Student: The target is a translation elongation factor-like protein from the Patescibacteria group: MADQETSPQEEQIGEVTHFFGKAGVAVIKLSSDLAVGDTVKIVRGDHESEEKIESMQVDHQPVESGKSEDEVAIKIGNPTKEGAAVYKAS

The starting binder is an antibody Fv, numbered sequentially along each chain: VH: QVQLVQSGAEVKKPGSSVKVSCKASGYTFTIYGISWVRQAPGQGLEWIGGINLRRNKINYNAKFQGRVTITVDKSTTTAYMELSSLRSEDTAVYFCARDLNKYGLGGFAVWGQGTTVTVSS VL: DIQMTQSPSSLSASVGDRVTITCKASQSIIFNLAWYQQKPGKAPKFLIYAISDRASGVPDRFSGSGSGTDFTLTISSLQPEDFATYFCQQTFFIPLTFGQGTKLEIK

The predicted pose of the binder on its target:
Amino acid sequence: MADQETSPQEEQIGEVTHFFGKAGVAVIKLSSDLAVGDTVKIVRGDHESEEKIESMQVDHQPVESGKSEDEVAIKIGNPTKEGAAVYKAS
Amino acid sequence: QVQLVQSGAEVKKPGSSVKVSCKASGYTFTIYGISWVRQAPGQGLEWIGGINLRRNKINYNAKFQGRVTITVDKSTTTAYMELSSLRSEDTAVYFCARDLNKYGLGGFAVWGQGTTVTVSS
Amino acid sequence: DIQMTQSPSSLSASVGDRVTITCKASQSIIFNLAWYQQKPGKAPKFLIYAISDRASGVPDRFSGSGSGTDFTLTISSLQPEDFATYFCQQTFFIPLTFGQGTKLEIK
Repeated sequence: MADQETSPQEEQIGEVTHFFGKAGVAVIKLSSDLAVGDTVKIVRGDHESEEKIESMQVDHQPVESGKSEDEVAIKIGNPTKEGAAVYKAS
Repeated sequence: QVQLVQSGAEVKKPGSSVKVSCKASGYTFTIYGISWVRQAPGQGLEWIGGINLRRNKINYNAKFQGRVTITVDKSTTTAYMELSSLRSEDTAVYFCARDLNKYGLGGFAVWGQGTTVTVSS
Repeated sequence: DIQMTQSPSSLSASVGDRVTITCKASQSIIFNLAWYQQKPGKAPKFLIYAISDRASGVPDRFSGSGSGTDFTLTISSLQPEDFATYFCQQTFFIPLTFGQGTKLEIK
């Protein structure tokens, strides 16, 4: 059996539930922990983008981290849409 | 039609309490946050606190912590704000306001008509 | 607490004028900036959210701009119904805070 270097399949850490297009803000329902300083990959169809988490907001408050089941708002540079899958990139 | 209807004007003595009601209609009550904002005569707007009904989370402005209680009655779709130990500087119009969207982003899209509270000896 | 400082505190203008009201936050609020219009004896009316998005039914003569700490509300051609007090609000940090207001009067 030939050895093959394979990366573990990335675990999805959330899903985009809304995108405020003019503001450039995605709302993400988390299924895993996420923190300010992390980088995420947002995937919709054939498009994917990398976004560094520089700030995070829950319910009118800046937070340093979000947990599973939180809906977090983050500012992003590339457009996305509802239903996009979110992965932690590092 | 989305609507917030508040209870009527109140005249109170210093040291007493006031409880203002805010009856919501025209939308699903439990998915939008409600905040309370006051405005003293000739002055600006001051946020008192708010409730995120989806998360059952209440946040207060620390200035009012210990004197204010925000509650809701989901069966009557009514929010309440009670302010205790009233002082003359609590004389203001008190508004309830609903968030723009279910995410609590963007500000207060719907406002009650306001409730005048006068605190005087 | 985030202090929101509006300029000017008041101004007089004529129908048809272009007016600019500024709002400065004491620290960055990213995108969480709203504008309200208030007439005497009335509740505030929602105008602008997320810096530049007009609320439903707001005429396109109202526009918002800015970033970080410096924000502007512009009325491109003032109408008689626009004479009111205008407030900015940040919604990023608890406690939520408003600017002190800018009263726009008929000259």

Where does it sit?

Tutor: On target strands carrying H18, F20, V27, E71 and A73, and on nearby loops, including Q57 through P62. The structures and every effect on binding are predictions, with no measurement behind them. Each mutant is built on and compared with the best design so far, the reference.

Student: Is the mutant with heavy-chain D99->Y and light-chain I94->V an improvement over the start?

Tutor: No, it's predicted to be a large step backward. Heavy-chain D99 in CDR-H3 grazes target H60, while light-chain I94 in CDR-L3 rests against target H60 and Q61. The mutant has no reliable pose, so crowding by tyrosine is only a guess.

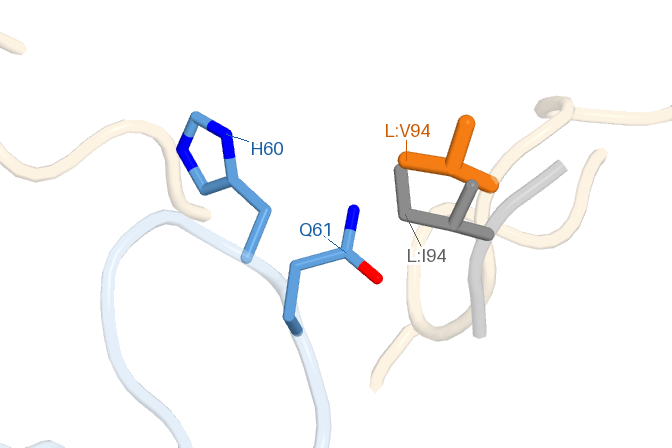
Light-chain I94->V beside target H60 and Q61, with the old side chain gray, the new one orange and target residues blue. Each close-up shows one of several predicted models, with close polar atoms joined by dashes; the text counts only contacts that most of the models share.

Student: Do heavy-chain L105->Y and light-chain I30->R undermine what the reference does well?

Tutor: Yes, they badly undermine predicted binding. The leucine lies against target F20 and A73, and the isoleucine brushes target S55. No convincing placement emerges; perhaps tyrosine is too bulky for that hydrophobic patch.

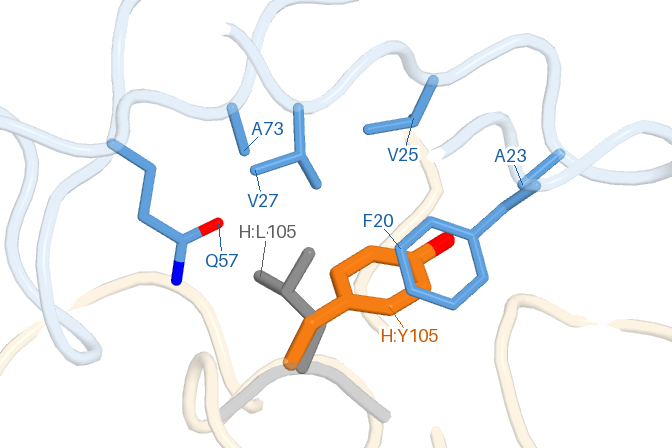
Heavy-chain L105->Y, laid onto the reference pose, near target F20, V25 and A73.

Student: Describe the change in predicted affinity from light-chain F92->Y and I94->Q.

Tutor: Predicted affinity rises, and this becomes the reference. Tyrosine keeps the ring's packing against target Q57 and P62. Glutamine trades isoleucine's packing for light contact with target D59, H60 and Q61. Light-chain F93 gains contact with target Q61, while light-chain T91 loses its backbone hydrogen bond to target H60. More polar side chains may suit this polar loop, but neither edit can take sole credit.

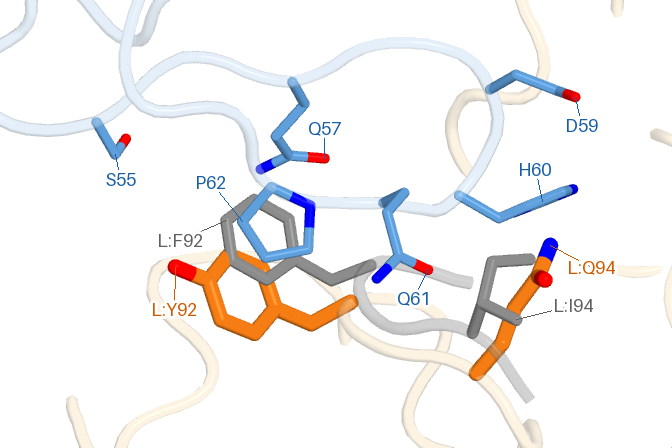
Light-chain F92->Y and I94->Q beside target Q57, D59, H60, Q61 and P62.

Student: Is heavy-chain Y103->F with G106->R an improvement?

Tutor: No, it's a big predicted step backward, without a dependable pose. The tyrosine covers target H18, F20 and V27, while the glycine has no lasting contact. Losing the hydroxyl could matter, as could forcing arginine into CDR-H3.

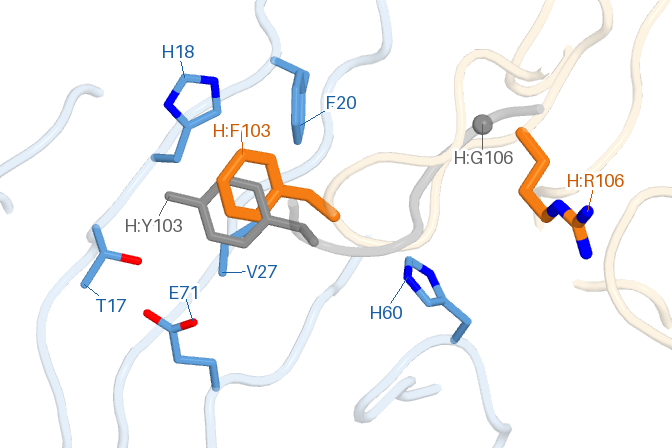
Heavy-chain Y103->F and G106->R with target H18, F20, V27 and H60.

Student: Do heavy-chain R55->S and D99->F undermine the reference?

Tutor: Yes, severely, in the prediction. The arginine, in CDR-H2, leans on target D59. The aspartate hydrogen-bonds to target H60, despite sitting near the like-charged target D59. Phenylalanine cannot make that bond, a plausible cost, though the mutant's placement is too uncertain to tell.

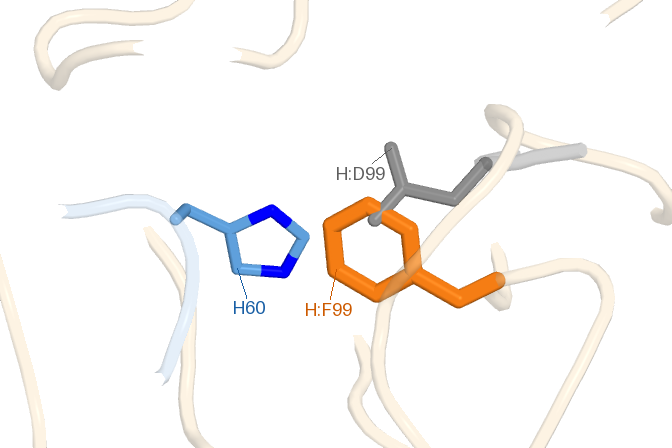
Heavy-chain D99->F beside target H60.

Student: How does predicted affinity change with heavy-chain N52->W and G106->Y?

Tutor: Predicted affinity falls steeply, and no trustworthy pose remains. The asparagine touches and hydrogen-bonds to target D59, a fit tryptophan may not reproduce. The glycine again gives way to a large side chain, for which there may be no room.

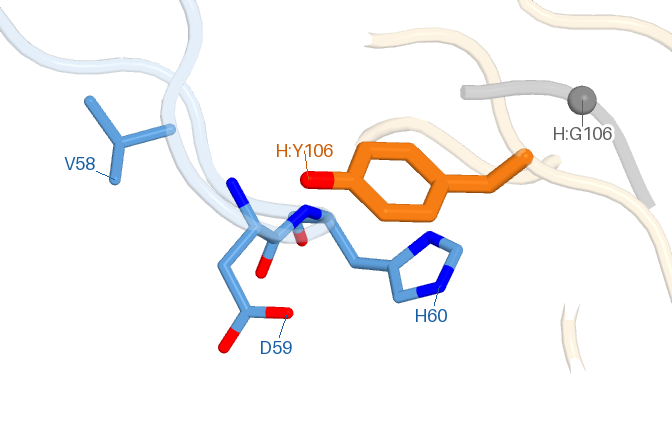
Heavy-chain G106->Y, laid onto the reference pose, near target V58, D59 and H60.

Student: Does heavy-chain R55->D with D99->Y improve on the reference?

Tutor: No, it's a major predicted setback, with the pose unresolved. An acid replacing the arginine could repel target D59, and a ring again replaces the aspartate that bonds to target H60.

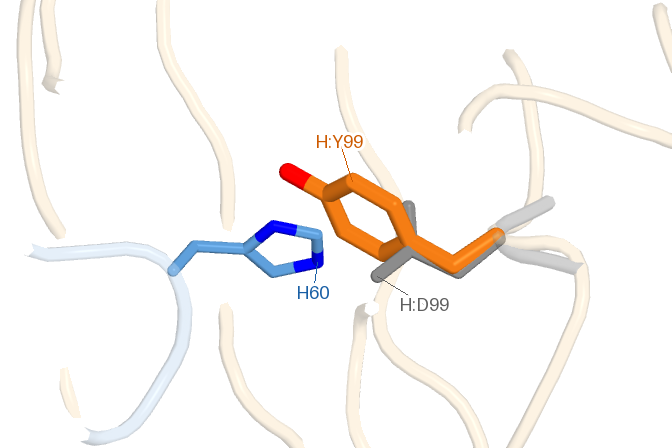
Heavy-chain D99->Y beside target H60.

Student: Do heavy-chain K102->L and light-chain Q94->W undermine the reference?

Tutor: Yes, predicted binding is weaker. The lysine has no stable contact, whereas leucine grazes target D59 and E71. Tryptophan packs against target H60, which glutamine only brushes. Elsewhere, heavy-chain R55 gains a salt bridge to target D70, but heavy-chain R54 nears the like-charged target K29. These mixed changes don't clearly explain the loss.

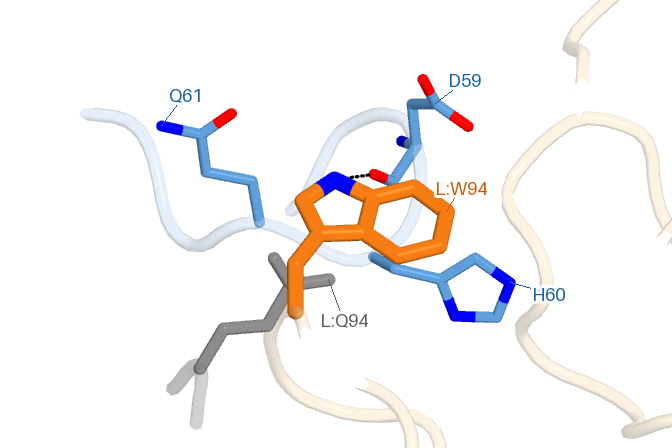
Light-chain Q94->W with target D59, H60 and Q61.

Student: Describe what heavy-chain G104->A and light-chain F93->M do to predicted affinity.

Tutor: Predicted affinity rises, and both edits join the reference. Alanine keeps glycine's backbone hydrogen bond to target H60 and adds packing against target D59 and H60. Methionine keeps phenylalanine's contact with target P62 but not Q61. Heavy-chain R55 gains a salt bridge to target D59, and light-chain T91 regains its bond to target H60. The added methyl may fill a small gap, though the methionine could contribute too.

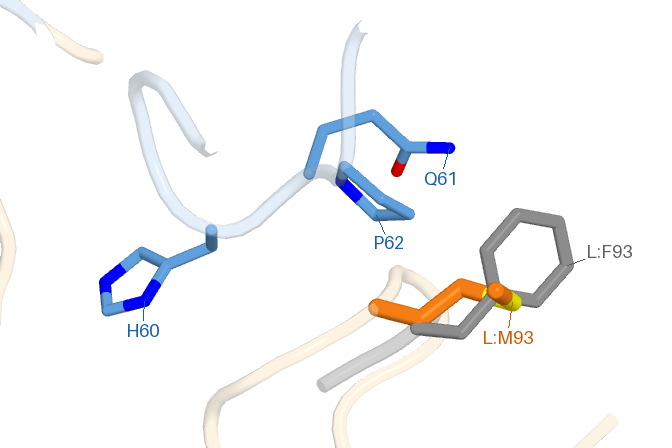
Light-chain F93->M beside target H60, Q61 and P62.

Student: Is the light-chain N32->Y and L96->K mutant an improvement?

Tutor: No, it's predicted to be far worse and cannot be placed reliably. The asparagine, in CDR-L1, hydrogen-bonds to target Q57, and the leucine sits against target H60. Tyrosine may disrupt that bond, and lysine may bury a charge.

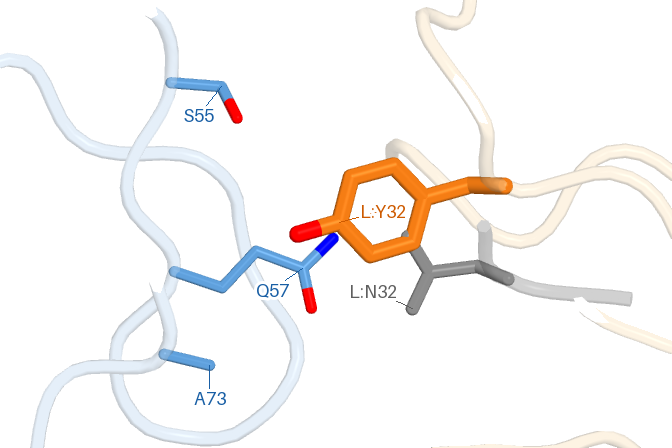
Light-chain N32->Y near target S55, Q57 and A73.

Student: Do heavy-chain L105->F and light-chain T91->Y undermine the reference?

Tutor: Yes, modelled binding suffers greatly. Leucine contacts target F20, Q57 and A73, whereas phenylalanine meets target F20, A23 and V25. Tyrosine loses threonine's backbone bond to target H60, and the salt bridge from heavy-chain R55 to target D59 disappears. The larger rings may displace the binder from that loop.

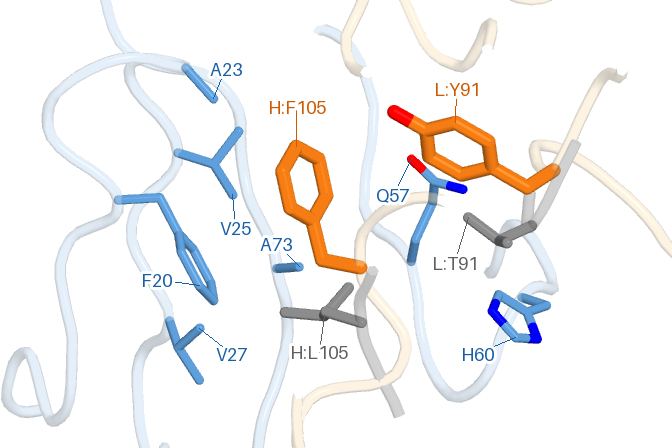
Heavy-chain L105->F and light-chain T91->Y among target F20, A23, V25, Q57 and H60.

Student: What happens to predicted affinity with heavy-chain R55->K and light-chain M93->V?

Tutor: Predicted affinity falls sharply. Lysine keeps the salt bridge to target D59 but loses arginine's packing against target V58 and D59. Valine, like methionine, touches target P62. Heavy-chain N52 and A104 also lose packing, suggesting that preserving charge is not enough here.

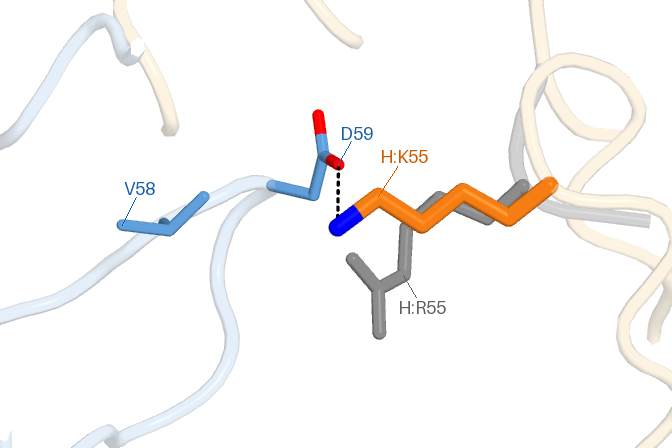
Heavy-chain R55->K near target V58 and D59, with the reference laid onto the mutant's pose.

Student: Is light-chain D53->Y with L96->S an improvement?

Tutor: No, the prediction is a long step backward. In CDR-L2, tyrosine keeps aspartate's contact with target K22, reaches target F20 and hydrogen-bonds to the backbone of target G21 and K22. But serine gives up leucine's contact with target H60, and heavy-chain packing around target V58 and D59 thins. Those losses seem to outweigh the gains.

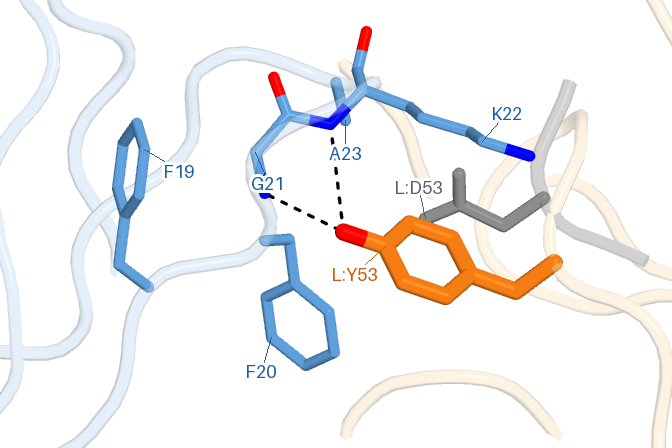
Light-chain D53->Y beside target F20, G21 and K22.

Student: Do light-chain I30->L and T91->A undermine the reference?

Tutor: Yes, predicted binding is much weaker. Isoleucine rests against target S55, which leucine only skims, and alanine loses threonine's backbone bond to target H60. Both original residues branch close to the backbone, which may help shape their loops.

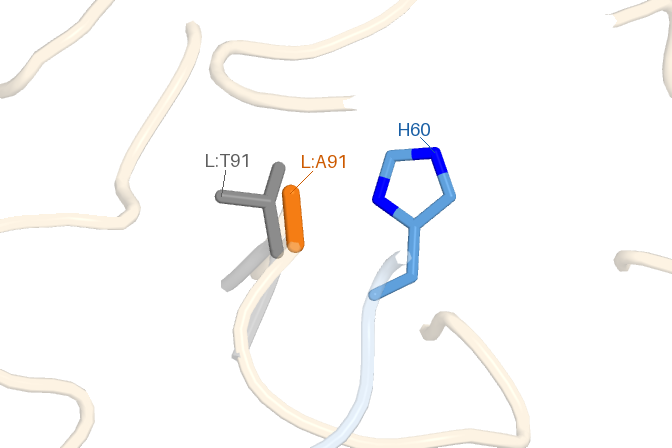
Light-chain T91->A beside target H60.

Student: Describe the change in predicted affinity from heavy-chain Y103->F and light-chain A50->R.

Tutor: Predicted affinity falls a long way. Phenylalanine keeps tyrosine's packing against target H18, V27 and E71, and arginine contacts target A23 more fully than alanine does. Heavy-chain R55 and light-chain F31 lose packing against target D59 and Q57 respectively, but the contacts don't readily explain so large a drop.

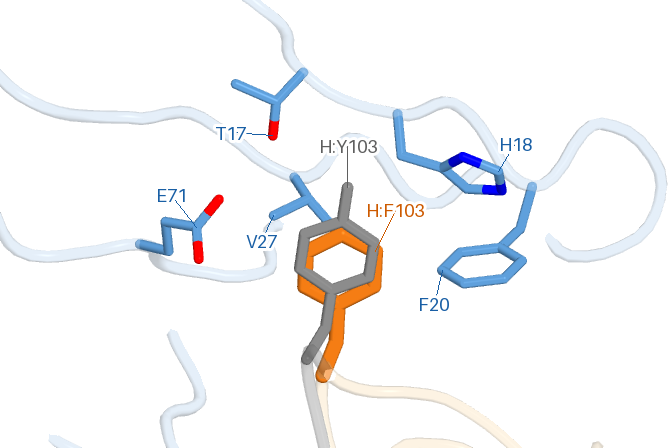
Heavy-chain Y103->F with target H18, V27 and E71.

Student: Is heavy-chain Y103->Q with light-chain Y92->S an improvement?

Tutor: No, it's a large predicted step backward. Glutamine engages target E71 but leaves target H18 and V27. Serine only grazes target Q57 and P62, where tyrosine packs, and loses a backbone bond to target Q61. Heavy-chain bonds to target D59 and H60 also go. Smaller polar side chains probably cannot replace the rings' broad surfaces.

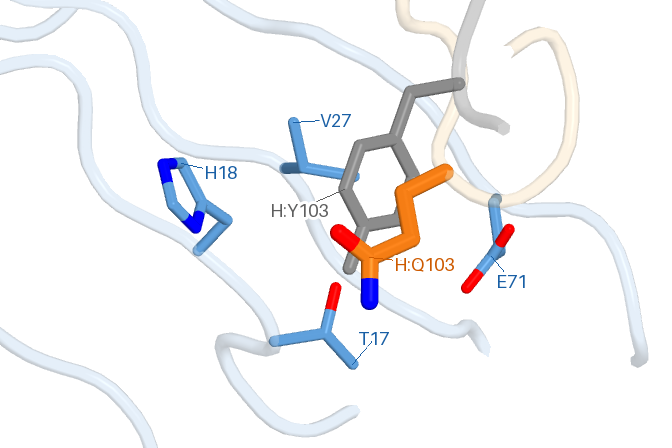
Heavy-chain Y103->Q with target T17, H18, V27 and E71.

Student: Which design ranks highest overall?

Tutor: The one carrying heavy-chain G104->A and light-chain F92->Y, F93->M and I94->Q. Its predicted binding is far better than the start's, with moderate confidence in the interface: VH: QVQLVQSGAEVKKPGSSVKVSCKASGYTFTIYGISWVRQAPGQGLEWIGGINLRRNKINYNAKFQGRVTITVDKSTTTAYMELSSLRSEDTAVYFCARDLNKYALGGFAVWGQGTTVTVSS VL: DIQMTQSPSSLSASVGDRVTITCKASQSIIFNLAWYQQKPGKAPKFLIYAISDRASGVPDRFSGSGSGTDFTLTISSLQPEDFATYFCQQTYMQPLTFGQGTKLEIK

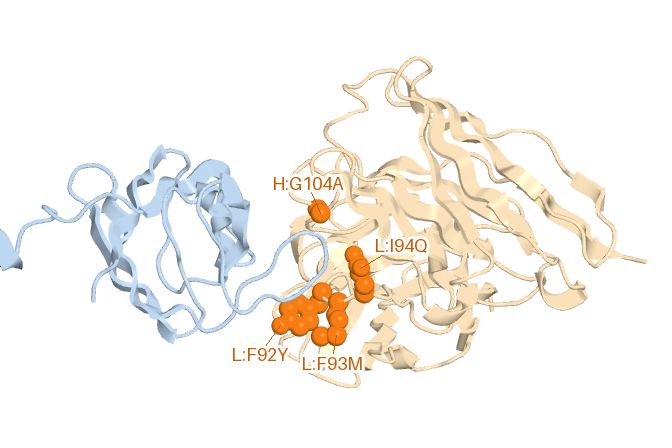
The final complex, with the target pale blue, the binder pale orange and side chains that differ from the start as orange spheres.

Student: What does this target want from a binder?

Tutor: The predictions favor a close fit around the target's Q57 to P62 loop, though paired edits make each position's role an inference. Target D59 takes a hydrogen bond from heavy-chain N52 and both charge and packing from heavy-chain R55. Target H60 takes hydrogen bonds from acidic heavy-chain D99 and the backbones of small heavy-chain A104 and light-chain T91, plus hydrophobic contact from light-chain L96. Light-chain amides N32 and Q94, aromatic Y92 and flexible M93 line the same loop.

On the strands, the predictions favor heavy-chain tyrosine at 103 and leucine at 105, with heavy-chain R54 pairing with target E71. They argue against rings at heavy-chain 99 or 105, bulk at heavy-chain 106, polar replacements for light-chain L96, and trading contacts at target D59 and H60 for new ones elsewhere.